The target was a DUF465 domain-containing protein from Enterococcus.

Target sequence: MSTEFDERMRQLHDKYLNCSPEERKLIKQHMKKNNVLLYRKTERMKHDLLRLEAKRAQLSLDEDSKELSELEKRIIDKKTEFLKILAKVREKQARGTK

Starting binder sequence: PSEWVRNTLEEARRNAVPGMPPEERRVAELMIRIIEFARRIGALSESDLRELVAKFLQILLAILSGGMSPGELERALAEFEETAREMSRRNAQ

Predicted complex (target, then binder):
Amino acid sequence: MSTEFDERMRQLHDKYLNCSPEERKLIKQHMKKNNVLLYRKTERMKHDLLRLEAKRAQLSLDEDSKELSELEKRIIDKKTEFLKILAKVREKQARGTK
Amino acid sequence: PSEWVRNTLEEARRNAVPGMPPEERRVAELMIRIIEFARRIGALSESDLRELVAKFLQILLAILSGGMSPGELERALAEFEETAREMSRRNAQ
């Protein structure tokens, strides 16, 4: 359906975060231990992103291009925010402080 | 582990999905995308990912055994999405 969306998502990952599943687990553990409010925020963002992706799948069947385009932008924006948070935590973890 | 999830989805894409009619193929691909999206962002535990893959495979079997109408496909996708959403909500608590 939307290869443009898939390309944007790939570019977003390349720009902000290209780490292994193991590194993502360490980032999650670091947040949980050191900043529980941020941890809860990012876990809620994961749920929200999955909910939006599921809605996008349903809209793809209905061929509503305007509503689909608006939803895809919301996903990209929220994923960007999520990845920026992870990148900042990754930086702090690498320094061994905060 | 997550390698099993990835390998299972790749095998479905290679060996089962291409043999489906176009509408069924599209729904199966959307389900694969949901699983891959959840895996990449870490929205689901490993046990929930495996359970979701198992549910996907059951739907694939139903498609390959007798096919599905467009309404059945839409409902199957909606139920699959709700399952994934419930799993992610539990994980986010």

All structures and binding effects described here were computed, and none was measured.

## Variant 1: R89E

Binder Arg89, in helix 4, lay against target His47 and made a backbone hydrogen bond to it. With R89E, predicted binding was far weaker than for the starting design, which remained the template. The variant could not be placed reliably on the target, so its contacts were unknown. The charge reversal or the shorter side chain may have been responsible.

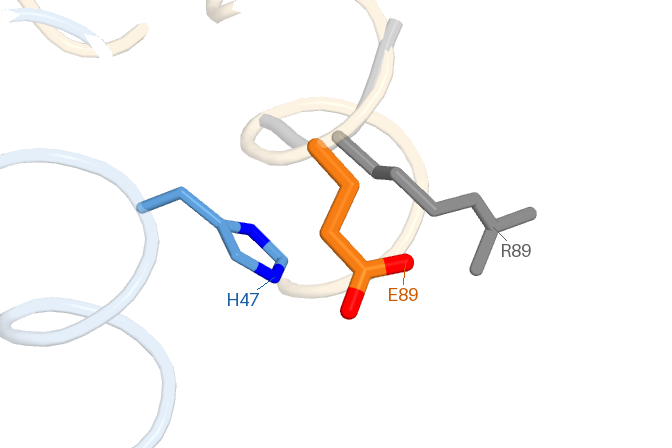
R89E is laid onto the earlier design's pose, with the old side chain in gray, the new one in orange and target His47 in blue. Throughout, dashed lines are the polar contacts of just the one model drawn; the discussion ignores those that don't recur across predictions.

## Variant 2: R33N

In binder helix 2, Arg33 formed a salt bridge with target Asp6 while sitting near the like charge of target Arg56. R33N was predicted to be very harmful and was dropped. No dependable pose emerged, but a short, neutral asparagine cannot make a salt bridge, and that loss probably outweighed any relief from repulsion.

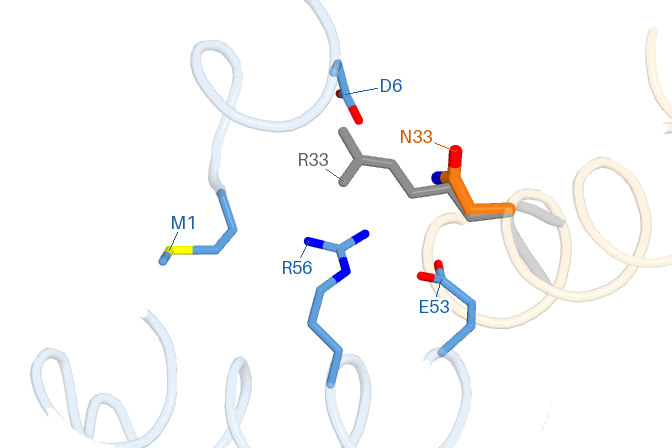
R33N is overlaid on the earlier pose, with target Met1, Asp6, Glu53 and Arg56.

## Variant 3: R89K

R89K put lysine in place of the binder arginine resting on target His47. The edit was predicted to be harmless but brought no gain, so the template kept arginine. Lys89 preserved both the packing and the backbone hydrogen bond. Alongside R89E, this suggested that a long, positive side chain suited the site, with no particular need for arginine's guanidinium group.

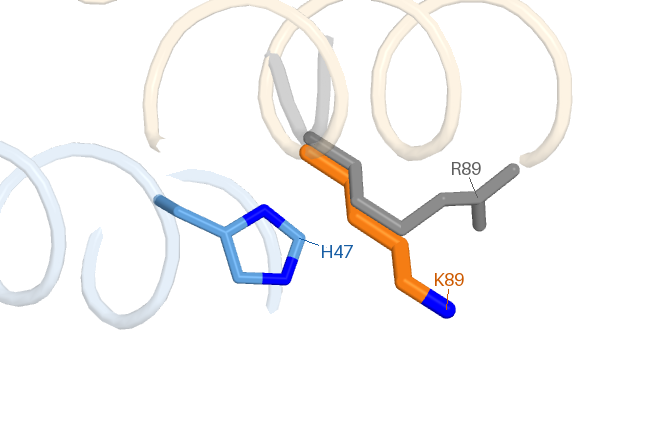
R89K is shown beside target His47.

## Variant 4: R40E

R40E reversed the charge of a binder helix 2 residue that only grazed target Arg24. It was computed to be favorable, and the variant became the template. Binder Glu40 packed against target Leu17 and formed a salt bridge with target Lys79, while binder Ile41 lost its contact with that lysine. An acid likely fitted better than a base among these positive target side chains.

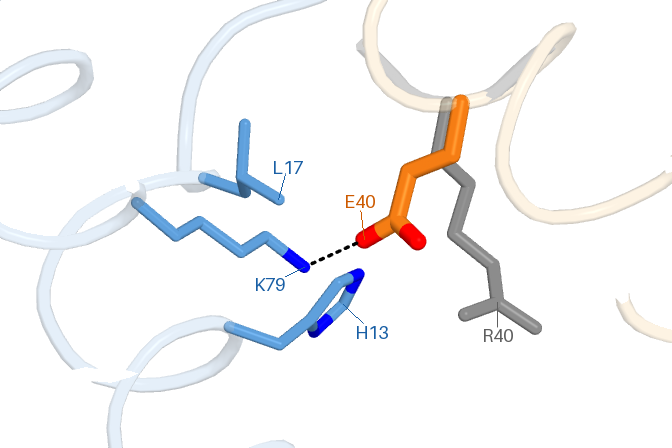
R40E is shown with target His13, Leu17 and Lys79.

## Variant 5: A78R

Binder Ala78, in helix 4, made only marginal contact with target Gln58. A78R was predicted to stabilize the complex and was carried forward. The arginine still hardly reached that glutamine. Elsewhere, binder Val27 gained packing on target Leu61, and binder Glu74 came near the like charge of target Asp62. These mixed changes did not clearly explain the gain.

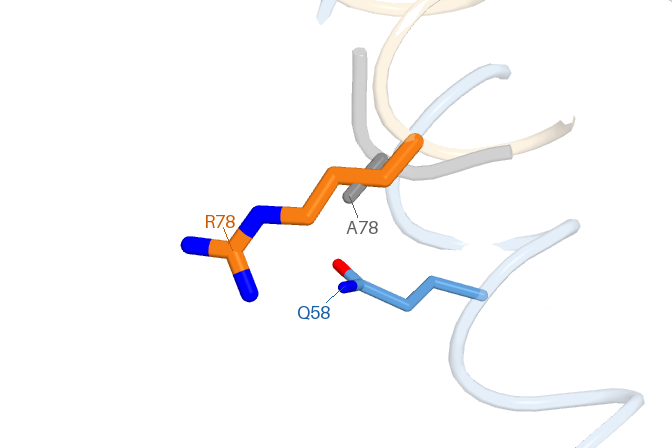
A78R is shown next to target Gln58.

## Variant 6: G42Y

G42Y added an aromatic ring to the loop after binder helix 2, where glycine had just brushed target Lys46. The variant was expected to be a much weaker binder and was set aside. Tyr42 packed on target Lys46 and Leu50, but the pose shifted. Binder Glu40, Ile41 and Ala43 picked up contacts with target Arg24, while binder Leu30, Phe37 and Ile41 lost target Ser60, Ile75 and Leu49, respectively. Making room for the ring probably pulled helix 2 out of its seat.

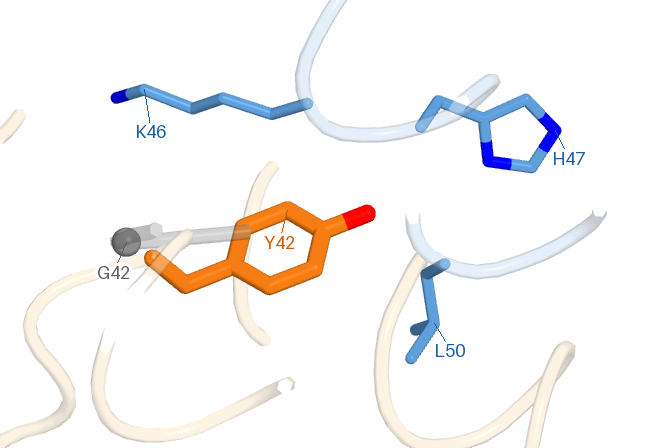
G42Y is shown with target Lys46, His47 and Leu50.

## Variant 7: F37H

Phe37, in binder helix 2, nestled among target Met9, Leu49, Leu50, Glu53 and Ile75. F37H was computed to be highly unfavorable, so phenylalanine stayed. His37 reached target Lys79 but lost Met9 and Ile75. Despite a few gains elsewhere, binder Ala38, Ala43 and Leu44 all came off target Leu50. The smaller, more polar ring seemed a poor match for this largely hydrophobic patch.

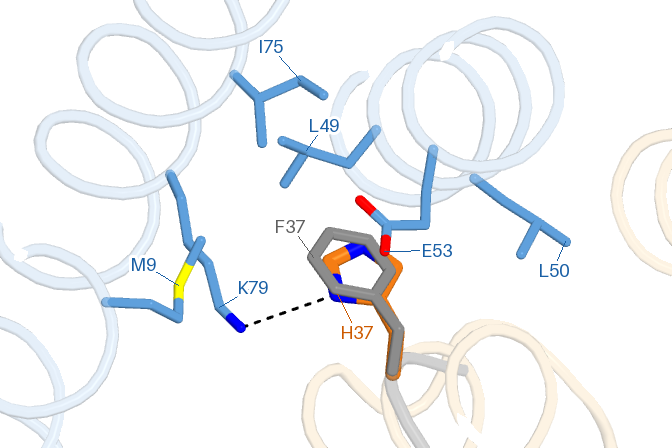
F37H is shown among target Met9, Leu49, Leu50, Glu53, Ile75 and Lys79.

## Variant 8: F37V, L77G and N91Y

F37V changed the same binder phenylalanine, L77G removed a side chain lying on target Leu61, and N91Y replaced one that skimmed target Glu43. Together they were predicted to destabilize the complex severely, and none was kept.

Binder Val37 retained only target Leu50 and Glu53, Gly77 had no lasting contact, and Tyr91 made a backbone hydrogen bond to target Lys28. Binder Arg33 also switched its salt bridge from target Asp6 to Glu53. Lost hydrophobic packing and a flexible glycine within a helix were plausible causes, but no single edit could be blamed.

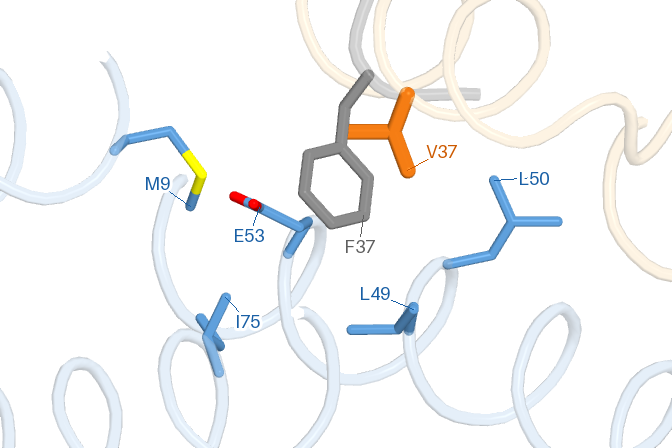
F37V is shown with target Met9, Leu49, Leu50, Glu53 and Ile75.

## Variant 9: A43F

Binder loop residue Ala43 was tucked against target Lys46 and Leu50. Predicted binding became much weaker with A43F, leaving the template unchanged. There was no trustworthy pose to inspect, though a space that suited a methyl group may have been too tight for a phenyl ring.

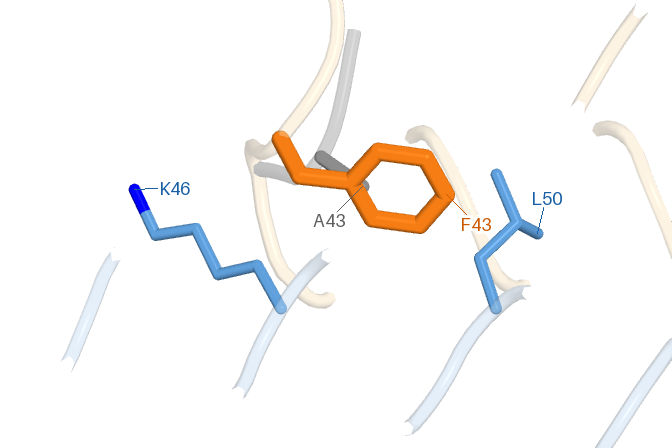
A43F is superimposed on the earlier pose beside target Lys46 and Leu50.

## Variant 10: I41S, S47E and M87L

I41S replaced a binder residue that packed against target Lys46 and Leu49, while S47E and M87L changed positions in helices 3 and 4 with no consistent target contact. The combination was predicted to be very harmful and was discarded. Its binding geometry was uncertain. Losing the isoleucine's packing was the simplest explanation, although the other edits could have affected the binder's own fold.

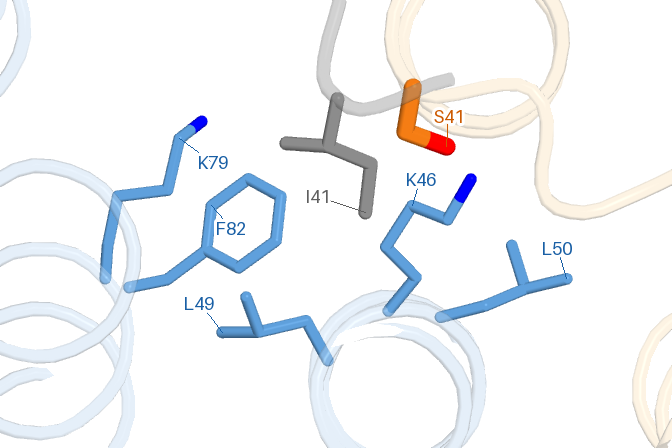
I41S is shown with target Lys46, Leu49, Leu50, Lys79 and Phe82.

## Variant 11: F37S

F37S removed the binder ring from the patch around target Leu49 and Leu50. This variant was expected to be a weaker binder, and the template stood. Ser37 touched only target Glu53, and binder Arg26 lost a salt bridge with target Glu63. Reduced hydrophobic contact again seemed the likely cost, though the contacts did not explain why serine fared less badly than histidine.

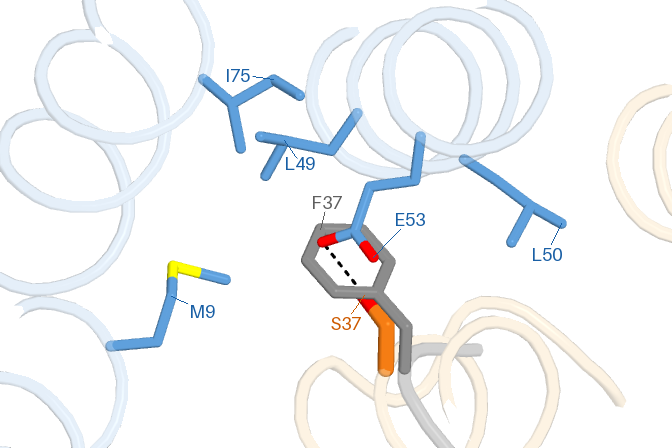
F37S is shown amid target Met9, Leu49, Leu50, Glu53 and Ile75.

## Variant 12: E74R

Glu74, in binder helix 4, sat close to another acid, target Asp62. E74R was predicted to be helpful and entered the template. Arg74 formed a salt bridge with that aspartate, packed on target Leu61 and hydrogen-bonded to the leucine's backbone. Binder Glu81 also gained packing on target Gln58, while binder Arg26 and Leu30 lost target Glu63 and Ser60, respectively. In this template, turning repulsion into attraction may have contributed to the gain.

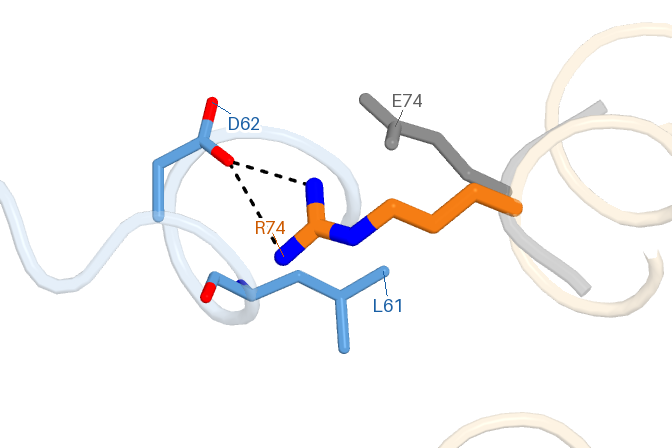
E74R is shown beside target Leu61 and Asp62.

## Variant 13: R33L

R33L put a hydrophobic residue where binder Arg33 paired with target Asp6, touched Met1 and lay near Arg56. It was computed to be strongly unfavorable and was not adopted. Leu33 packed on target Phe5, Arg8 and Met9, but the salt bridge was gone. Binder Phe37 also lost target Met9, and binder Glu40 lost target Leu17 and Lys79. With both polar and hydrophobic neutral replacements faring badly, the charge pair looked important.

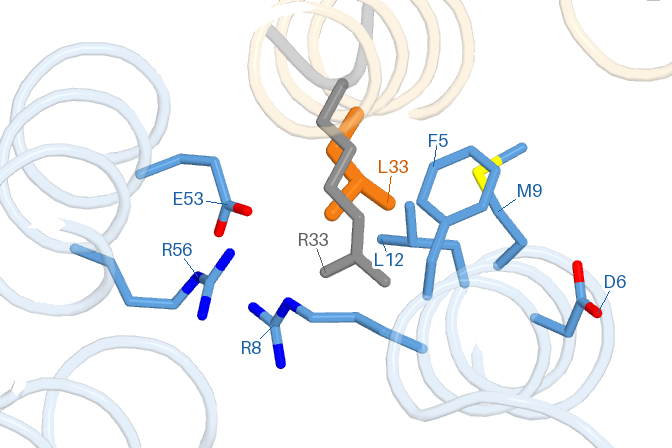
R33L is shown with nearby target residues including Phe5, Asp6, Arg8 and Met9.

## Variant 14: I34L

Binder Ile34, in helix 2, lay at the edge of contact with target Leu50, Glu53, Ala54 and Ala57. I34L left predicted binding about the same, so isoleucine was retained. Leu34 packed more fully against the first three of these. Either isomer apparently served here, and closer contact was not enough to improve the design.

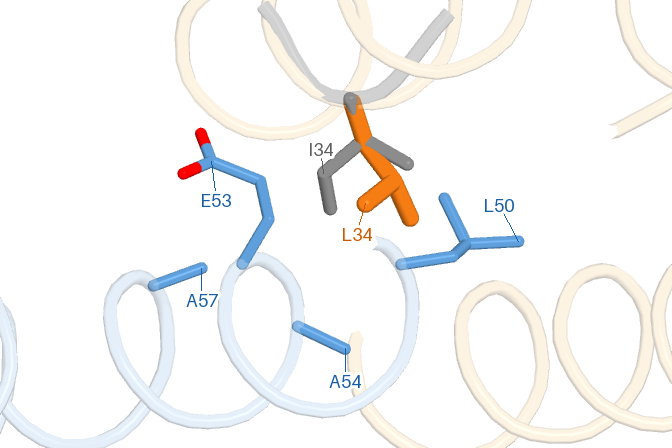
I34L is shown facing target Leu50, Glu53, Ala54 and Ala57.

## Variant 15: E81N

Binder Glu81, in helix 4, rested on target Ala54 and Gln58 and hydrogen-bonded to the latter. E81N was computed to be roughly neutral and was not carried forward. Asn81 kept that hydrogen bond, still packed on target Ala54 and added a bond to its backbone, while binder Ile34 gained some packing. The negative charge seemed dispensable when another polar group took its place.

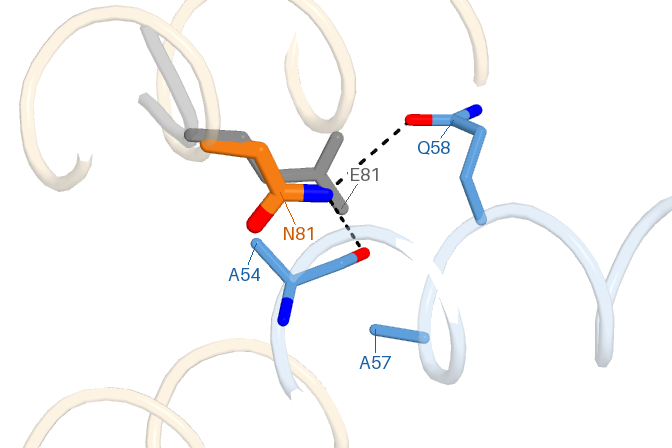
E81N is shown with target Ala54, Ala57 and Gln58.

## Variant 16: V27I, R78L and R85L

V27I enlarged a binder residue touching target Leu61, R78L replaced one that scarcely met target Gln58, and R85L replaced one lying against target Arg51. Predicted binding was stronger, and all three edits joined the template.

Binder Ile27 and Leu78 had the same contacts as their predecessors, whereas Leu85 spread across target His47, Leu50 and Arg51. Binder Ala92 gained target Glu43, although binder Ala43 and Leu44 lost target Leu50 and binder Leu77 lost target Leu61. Broader packing at position 85, without a positive charge beside the target arginine, was a plausible reason, but that edit was never tested alone.

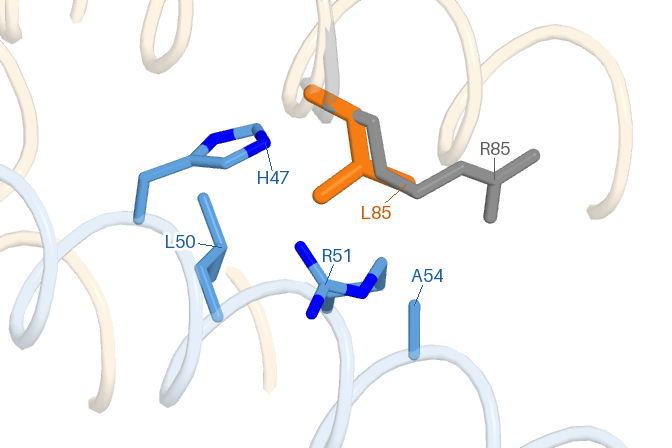
R85L is shown with target His47, Leu50, Arg51 and Ala54.

## Variant 17: R74E

R74E restored glutamate where binder Arg74 packed on target Leu61 and formed a salt bridge with target Asp62. The reversal was predicted to be harmless, with no gain either, and the template kept arginine. Glu74 made no persistent target contact and was no longer close to the aspartate. The contacts did not explain why losing the bridge cost so little. Perhaps E74R had mainly relieved a repulsion that did not return in this template.

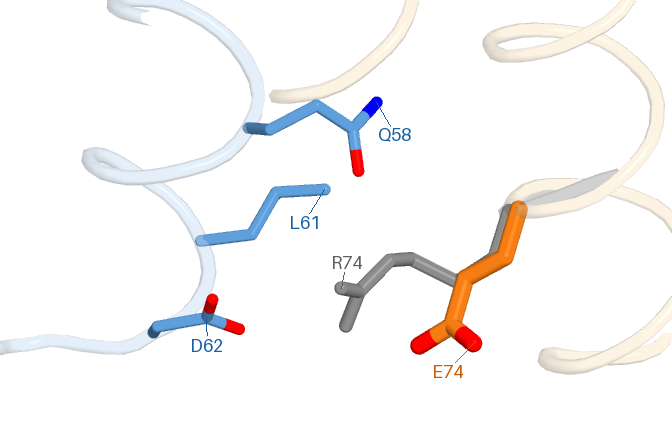
R74E is shown near target Gln58, Leu61 and Asp62.

## The final design and what the predictions favored

The best design overall was variant 16, which differed from the start by V27I, R40E, E74R, A78L and R85L. It was expected to be a far stronger binder than the starting design, and its interface was modelled with confidence.

Final binder sequence: PSEWVRNTLEEARRNAVPGMPPEERRIAELMIRIIEFAREIGALSESDLRELVAKFLQILLAILSGGMSPGELRRALLEFEETALEMSRRNAQ

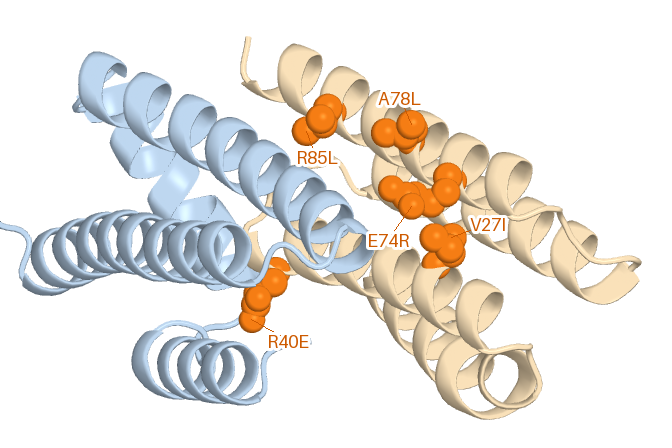
The final complex is shown with the target in pale blue, the binder in pale orange and the side chains that differ from the start as orange spheres.

The predictions favored a binder that laid helices 2 and 4 against the target's helices, with hydrophobic packing flanked by matched charges. On binder helix 2, they called for the large nonpolar ring of Phe37 on the patch around target Leu49 and Leu50, a positive Arg33 opposite target Asp6, and an acidic Glu40 opposite target Lys79. A hydrophobic residue at binder position 41 probably mattered too, though it was changed only in combination.

On binder helix 4, they favored a long, positive side chain at position 89 beside target His47. Binder Leu85, Leu78 and Ile27 were favorable as a group. Arginine at binder position 74, facing target Asp62, helped in one template but was dispensable in a later one. Binder position 34 accepted isoleucine or leucine, and position 81 accepted glutamate or asparagine.

The binder changes to avoid, according to the predictions, were aromatic bulk at loop positions 42 and 43, smaller or more polar residues at 37, neutral replacements at 33 and an acid at 89.